# Mutating a nanobody against the endonuclease RelE

The target is RelE, the mRNA-degrading toxin of the bacterial RelBE toxin-antitoxin system.

Target sequence: MFEIRILPAAQKSLIKLSRADRRLVLAIDSAIRALAENPRPAGCKQLAGSKEPPLYRIRVGNYRIIYEVHDDVVLVSVIHVGHRKDIYRVLK

Starting nanobody, numbered sequentially along the chain: DVQLVESGGGLVQPGGSLRLSCAYSGSIYTIKWMDWYRQAPGKERELVAGIMLLGISPADSTNYADSVKGRFTISRDSAKNTVYLQMNSLKPEDTAVYYCNAFAQRGDTTYDYWGQGTQVTVSS

The two are predicted to dock like this:
Amino acid sequence: MFEIRILPAAQKSLIKLSRADRRLVLAIDSAIRALAENPRPAGCKQLAGSKEPPLYRIRVGNYRIIYEVHDDVVLVSVIHVGHRKDIYRVLK
Amino acid sequence: DVQLVESGGGLVQPGGSLRLSCAYSGSIYTIKWMDWYRQAPGKERELVAGIMLLGISPADSTNYADSVKGRFTISRDSAKNTVYLQMNSLKPEDTAVYYCNAFAQRGDTTYDYWGQGTQVTVSS
């Protein structure tokens, strides 16, 4: 199984979201935990140009979870959680 | 079901400190958030501090109302199934009944559990 780490920016986003929509945070948490068993689930997409390490995106409702996969050390790093409308601003 | 037992309230002078405790029991693995709320006479209940128990990094899992940030600290001792609210530099405006809340999920259903409250009075 992969180790899951939530980087500070993603953690802050989850805390902020939990003040507004705890059911969504529960769904996001479930999706993140599932990455431990399969870091490349159906519906994930690798972000263009991401190779070292590869970055992937999964969807939960209108939210997007951006994460790195480090196969050599069996680690998933969740780097961003945000609404789909905001994702291009963060990645730019 | 989740049971919550609050303790630690009382009368203190301005500038003083208190530590509130909330012991939780029952279906404790269903609890996803623990929060402290307060309600002063004639006011709406307001969130004071919260802690997320989802197993995501605990270092940044807390949040605070602006009025208490820097003075209050929420923490958890999972070995004792207890959440604390350390209240420092207390002001008369902090006078209220303080409530512990557990937000839990069982299957697809979510539940709120509330303690009975503990009175905190900050007075000369």

All structures and binding effects here are computed predictions, not laboratory measurements.

## Lys32 to Pro, Leu54 to Ile

In the starting nanobody, our first reference, Lys32 of CDR1 rests on RelE's Leu26, and Leu54 of CDR2 on RelE's Asp29. With Pro and Ile in their places, the modelled interface deteriorates sharply. No reliable pose emerges; proline may distort CDR1, though either mutation could be responsible.

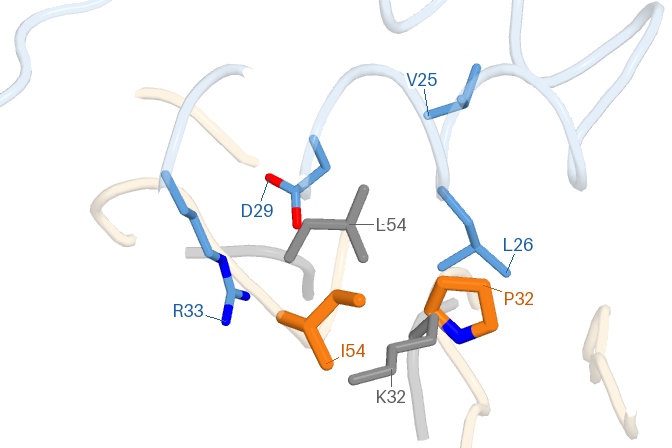
Leu54 to Ile and Lys32 to Pro near RelE's Val25, Leu26, Asp29 and Arg33, with old side chains gray, new ones orange and target residues blue. Only one of the repeated predictions is pictured each time, with dashes for its possible hydrogen bonds; the description keeps to bonds found in a majority of the models.

## Ser57 to Arg, Phe103 to Leu, Thr110 to Val

Ser57 in CDR2 grazes RelE's Ile6 and Gln11; in CDR3, Phe103 lies against target Arg22 and Thr110 hydrogen-bonds to target Arg23. Substituting Arg, Leu and Val is predicted to impair binding severely. The mutant cannot be placed confidently, perhaps because it gives up both an aromatic face and a hydroxyl beside the arginines.

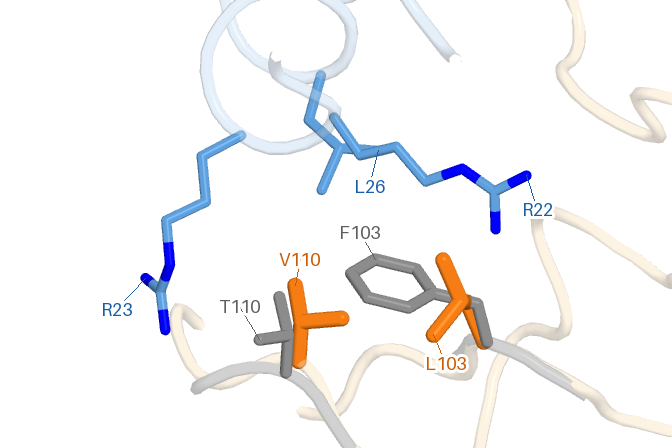
Thr110 to Val and Phe103 to Leu, overlaid on the reference pose by RelE's Arg22, Arg23 and Leu26.

## Asp35 to Glu, Leu54 to Lys, Phe103 to Ala

Asp35 in CDR1, salt-bridged to RelE's Arg22, lengthens to Glu, while Leu54 becomes Lys and Phe103 Ala. The modelled interface deteriorates badly, leaving the pose uncertain. Shifting the carboxylate and deleting the ring probably disturbs two partners of the same arginine.

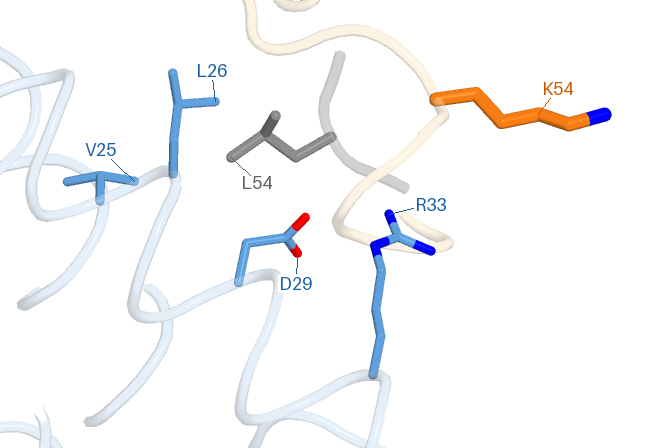
Leu54 to Lys, overlaid on the reference pose near RelE's Asp29 and Arg33.

## Leu54 to Met, Thr110 to Tyr

Met replaces Leu54 beside target Asp29, and Tyr replaces Thr110 beside target Arg23. This pair is predicted to impair binding greatly. Without a dependable pose, I can only suspect that tyrosine is too long to reproduce threonine's hydrogen bond.

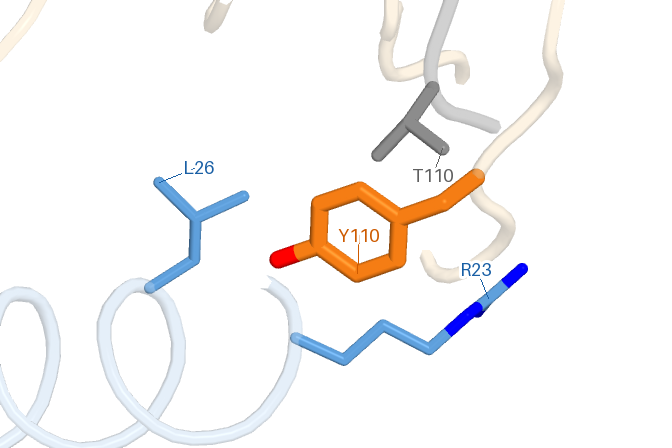
Thr110 to Tyr beside RelE's Arg23 and Leu26.

## Trp33 to Phe, Gly55 to Arg

Trp33 in CDR1 covers RelE's helical residues Ser18, Arg22, Val25 and Leu26, while Gly55 in CDR2 brushes target Arg33. With Phe and Arg here, the modelled interface improves, and this mutant becomes the reference.

Phe33 keeps the same partners, and Arg55 still hardly reaches Arg33. Elsewhere, framework Leu47 gains contact with target Arg19, and Ile56 with target Asp29. The smaller ring may let the nanobody seat more closely, although the two mutations are not separated.

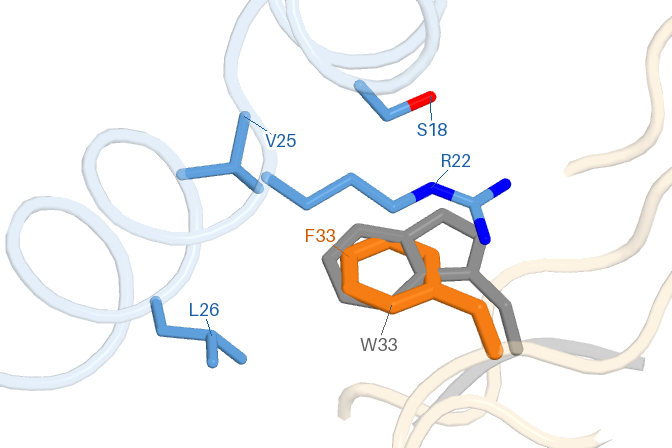
Trp33 to Phe against RelE's Ser18, Arg22, Val25 and Leu26.

## Lys32 to Asn, Leu54 to Met, Asp108 to Val

Asp108 in CDR3, which makes a backbone hydrogen bond with RelE's Arg23, becomes Val, alongside Asn for Lys32 and Met for Leu54. Together they are predicted to impair binding. Met54 spreads onto target Val25 and Leu26, and Asp35 gains a salt bridge to target Arg19. However, Val108 disengages and both Phe33 and Gln105 leave Leu26, losses that apparently outweigh the gains.

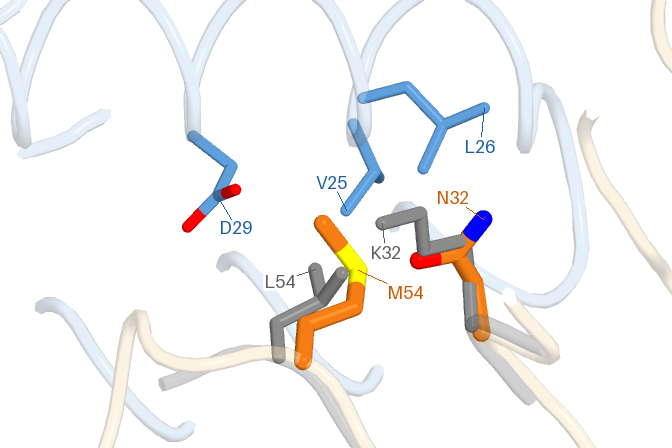
Leu54 to Met and Lys32 to Asn near RelE's Val25, Leu26 and Asp29.

## Leu54 to Asn, Ile56 to Lys

Ile56 in CDR2 nestles between RelE's strand residue Ile6 and helical Asp29 and Ile32. When it becomes Lys and nearby Leu54 becomes Asn, the modelled interface deteriorates steeply. No convincing pose remains, plausibly because a charge is costly to bury between isoleucines.

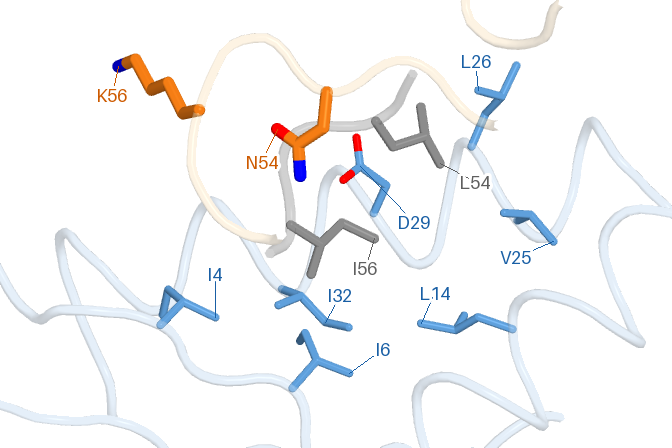
Ile56 to Lys and Leu54 to Asn, overlaid on the reference pose by RelE's Ile6, Asp29 and Ile32.

## Phe33 to Trp, Met52 to Tyr

Phe33 returns to Trp, and Met52, a CDR2 residue lying on RelE's Ile15 and Ser18, becomes Tyr. The combination is predicted to impair binding heavily. The placement is unreliable, but two enlarged side chains could crowd the surface around Ser18.

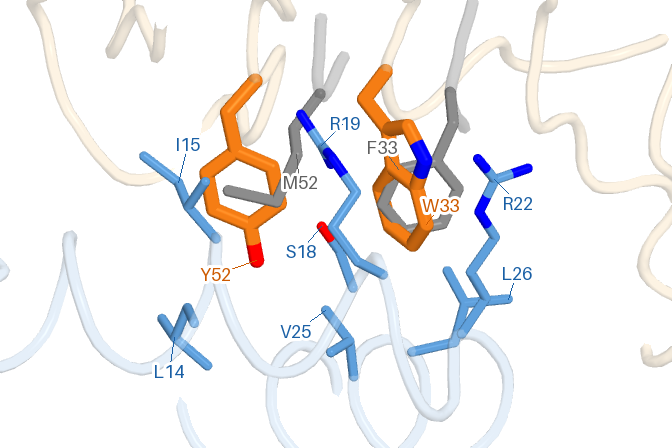
Phe33 to Trp and Met52 to Tyr facing RelE's Ile15, Ser18, Arg22 and Val25.

## Phe33 to Trp, Arg55 to Leu

The same reversion now accompanies Leu in place of Arg55, at the fringe of target Arg33. The modelled interface deteriorates markedly. Trp33 misses target Ser18, Gln105 leaves target Leu26, and the contacts Leu47 and Ile56 had gained disappear. Lys32 also approaches the like-charged Arg33. This fits a preference for the smaller ring, though Leu55 may contribute.

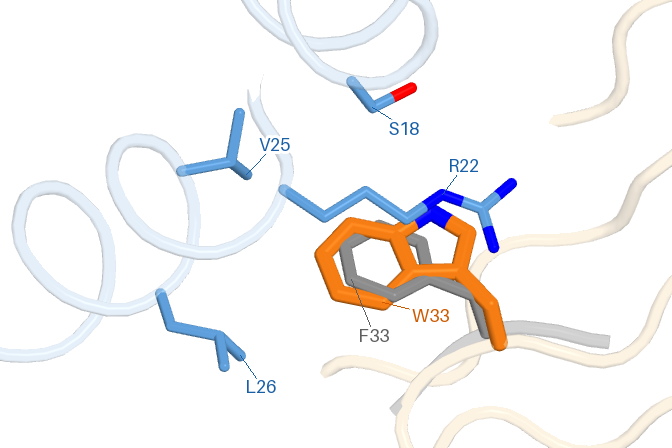
Phe33 to Trp against RelE's Ser18, Arg22, Val25 and Leu26.

## Leu54 to His, Thr110 to Gln

His takes over from Leu54 against target Asp29, and Gln from Thr110 against target Arg23. These mutations are predicted to impair binding severely. Both side chains could hydrogen-bond in principle, but there is no trustworthy pose to explain the result.

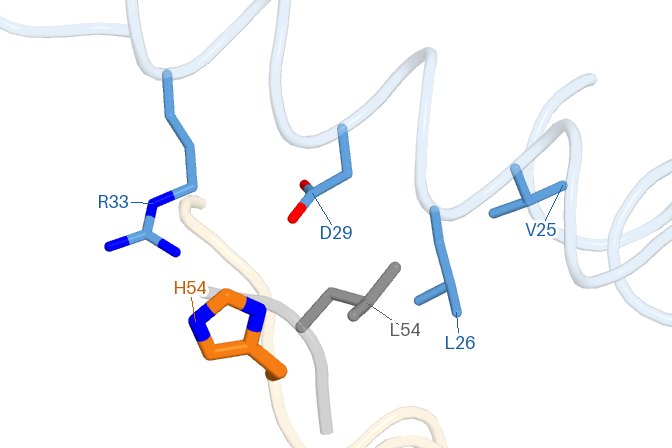
Leu54 to His near RelE's Val25, Leu26, Asp29 and Arg33.

## Gln105 to Leu, Thr110 to Ala

Gln105 in CDR3 leans on RelE's Leu26. With Leu there and Thr110 trimmed to Ala, the modelled interface deteriorates. Leu105 keeps that contact and Asp35 reaches target Arg19, but Ala110 loses the hydrogen bond to target Arg23, and Arg55 nears target Arg33. The missing hydroxyl is a likely cost.

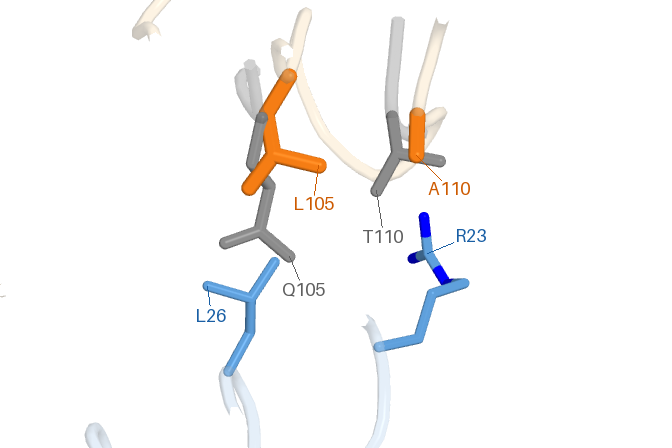
Gln105 to Leu and Thr110 to Ala beside RelE's Arg23 and Leu26.

## Arg55 to Asp, Gln105 to Met

Arg55, skimming target Arg33, reverses charge to Asp, while Gln105 on target Leu26 becomes Met. Predicted binding is essentially unchanged, so the reference stays. Met105 holds Leu26, and salt bridges form from Asp55 to Arg33 and from Asp35 to target Arg19. Such pairs may barely repay the cost of shedding water, or Met105 may offset them.

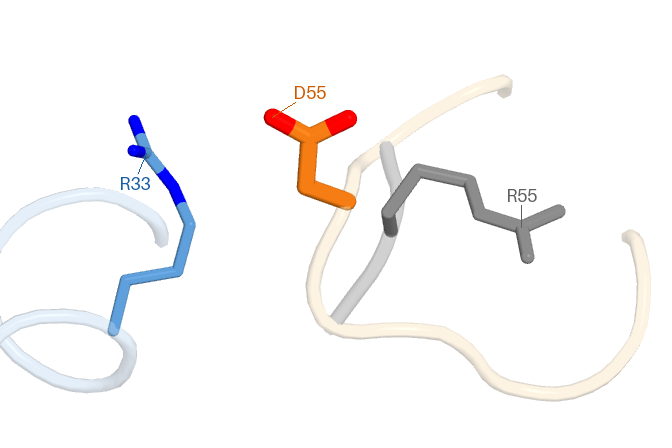
Arg55 to Asp beside RelE's Arg33.

## Asp35 to Val, Asp108 to Thr

Asp35 and Asp108 engage RelE's Arg22 and Arg23, respectively. Exchanging them for Val and Thr is predicted to impair binding greatly. Val35 scarcely meets Arg22 and Thr108 has no lasting contact, suggesting that this basic patch needs its acidic partners.

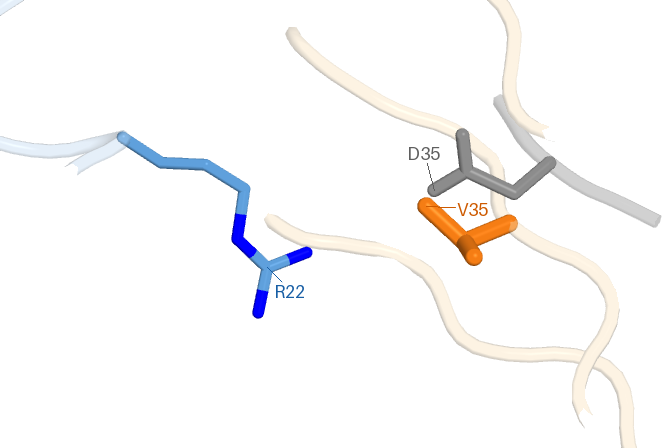
Asp35 to Val beside RelE's Arg22.

## Ala59 to Gly, Phe103 to Ile

Ala59 in CDR2, just touching target Gln11, becomes Gly, and Phe103 on target Arg22 becomes Ile. The modelled interface deteriorates sharply. Gly59 is out of contact and Ile103 only grazes Arg22 and Leu26 of RelE. Ile56 shifts from target Ile32 toward Gln11 and Leu14, while framework Leu47 and Ser61 lose contacts. A flat ring probably supports the arginine better than a branched chain.

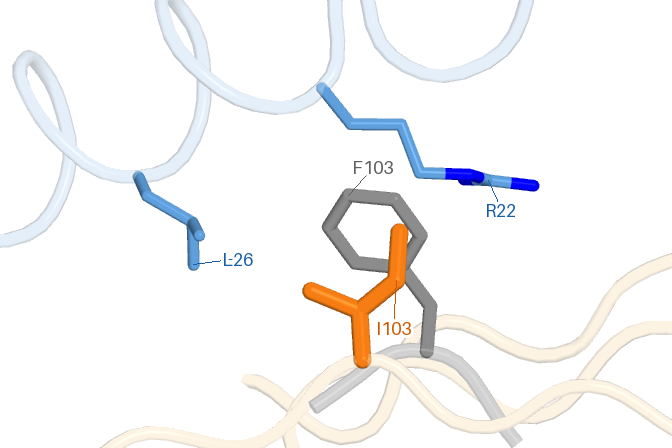
Phe103 to Ile near RelE's Arg22 and Leu26.

## Phe33 to Gln, Arg55 to Trp

Gln replaces Phe33 on its helical patch, and Trp replaces Arg55 near target Arg33. The pair is predicted to impair binding strongly. Trp55 gains contacts with RelE's Ile4, Asp29 and Arg33, but Gln33 offers only a hydrogen bond to target Ser18. Gains here and elsewhere seem unable to replace the ring's packing.

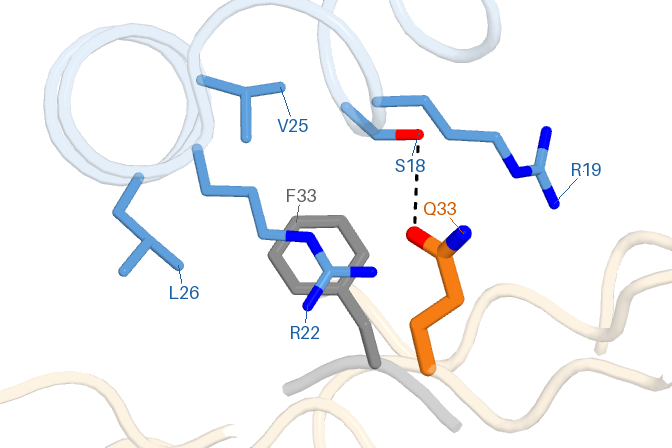
Phe33 to Gln among RelE's Ser18, Arg22, Val25 and Leu26.

## Phe33 to Tyr, Ile56 to Asn

Phe33, over target Val25 and Leu26, becomes Tyr, and Ile56, against target Ile6 and Ile32, becomes Asn. The modelled interface deteriorates drastically, with no credible pose. Both mutations bring polar groups to largely nonpolar contacts, which may be the trouble.

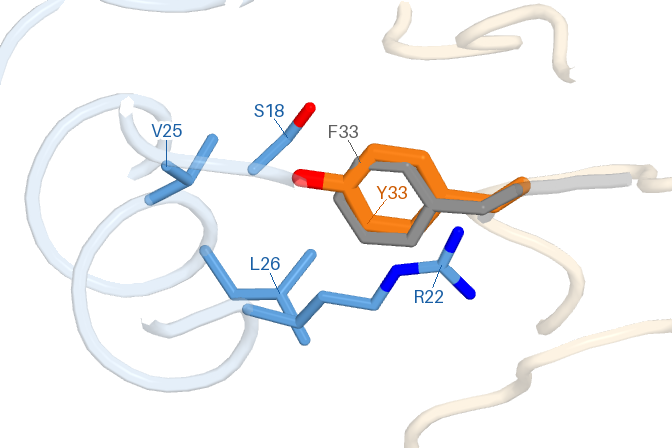
Phe33 to Tyr facing RelE's Ser18, Arg22, Val25 and Leu26.

## Ile31 to Val, Met52 to Leu, Tyr111 to Arg

Met52, on RelE's Ile15 and Ser18, becomes Leu. Ile31 in CDR1 and Tyr111 in CDR3, neither in regular contact, become Val and Arg. This set is predicted to improve binding, and all three pass into the reference.

Leu52 keeps methionine's partners and adds target Leu14, while Val31 and Arg111 stay off the interface. Asp35 bridges to target Arg19, and Arg55 settles against target Arg33 despite their like charges. A snugger fit of leucine on the helix is plausible, but the other mutations could act indirectly.

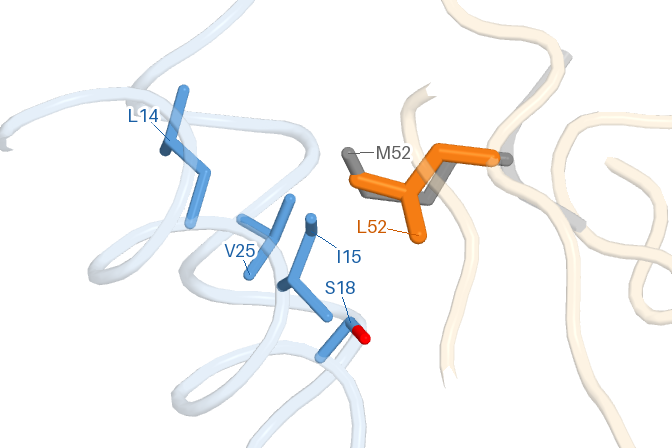
Met52 to Leu against RelE's Leu14, Ile15, Ser18 and Val25.

## Ile28 to Thr, Ser57 to Ala

Neither Ile28 in CDR1 nor Ser57 in CDR2 consistently touches RelE in this reference. With Thr and Ala, the modelled interface improves, and both are kept. The new residues make no stable contact either, and Ile56 loses a backbone hydrogen bond to target Asp29, so the contacts do not explain the gain.

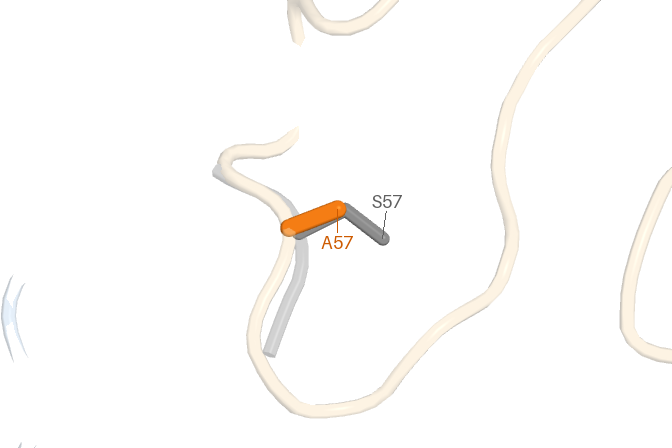
Ser57 to Ala, with no RelE residue near enough to draw.

## What RelE wants from a binder

That last mutant is the best overall, with predicted binding far better than at the start. It carries Ile28 to Thr, Ile31 to Val, Trp33 to Phe, Met52 to Leu, Gly55 to Arg, Ser57 to Ala and Tyr111 to Arg.

Final sequence: DVQLVESGGGLVQPGGSLRLSCAYSGSTYTVKFMDWYRQAPGKERELVAGILLLRIAPADSTNYADSVKGRFTISRDSAKNTVYLQMNSLKPEDTAVYYCNAFAQRGDTTRDYWGQGTQVTVSS

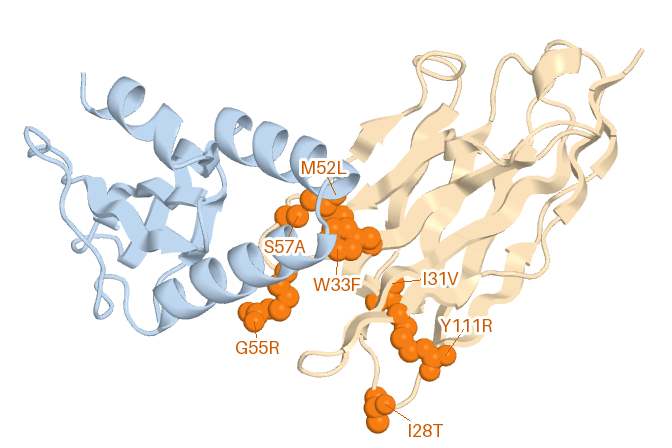
The final complex, with RelE pale blue, the nanobody pale orange and mutated side chains as orange spheres.

The predictions favor moderately sized nonpolar side chains against this mostly helical site: Phe33 over RelE's Ser18, Arg22, Val25 and Leu26, Leu52 on its Leu14 and Ile15, and Ile56 between its Ile6 and Ile32. They also favor keeping Leu54 on target Asp29.

RelE's arginines appear to want both polar partners and packing. Asp35 pairs with Arg19 and Arg22, which rest against the nanobody's Leu47 and Phe103, respectively, while Asp108 and Thr110 hydrogen-bond to target Arg23. Framework Asp60 and Ser61 do likewise with target Gln11.

Because mutations always came in groups, these preferences are inferences. The models argue against larger or polar residues at nanobody position 33, a bulky ring at 52, polar ones at 54 and 56, and giving up Asp35, the ring at 103 or Thr110. An extra salt bridge is no guarantee of better predicted binding.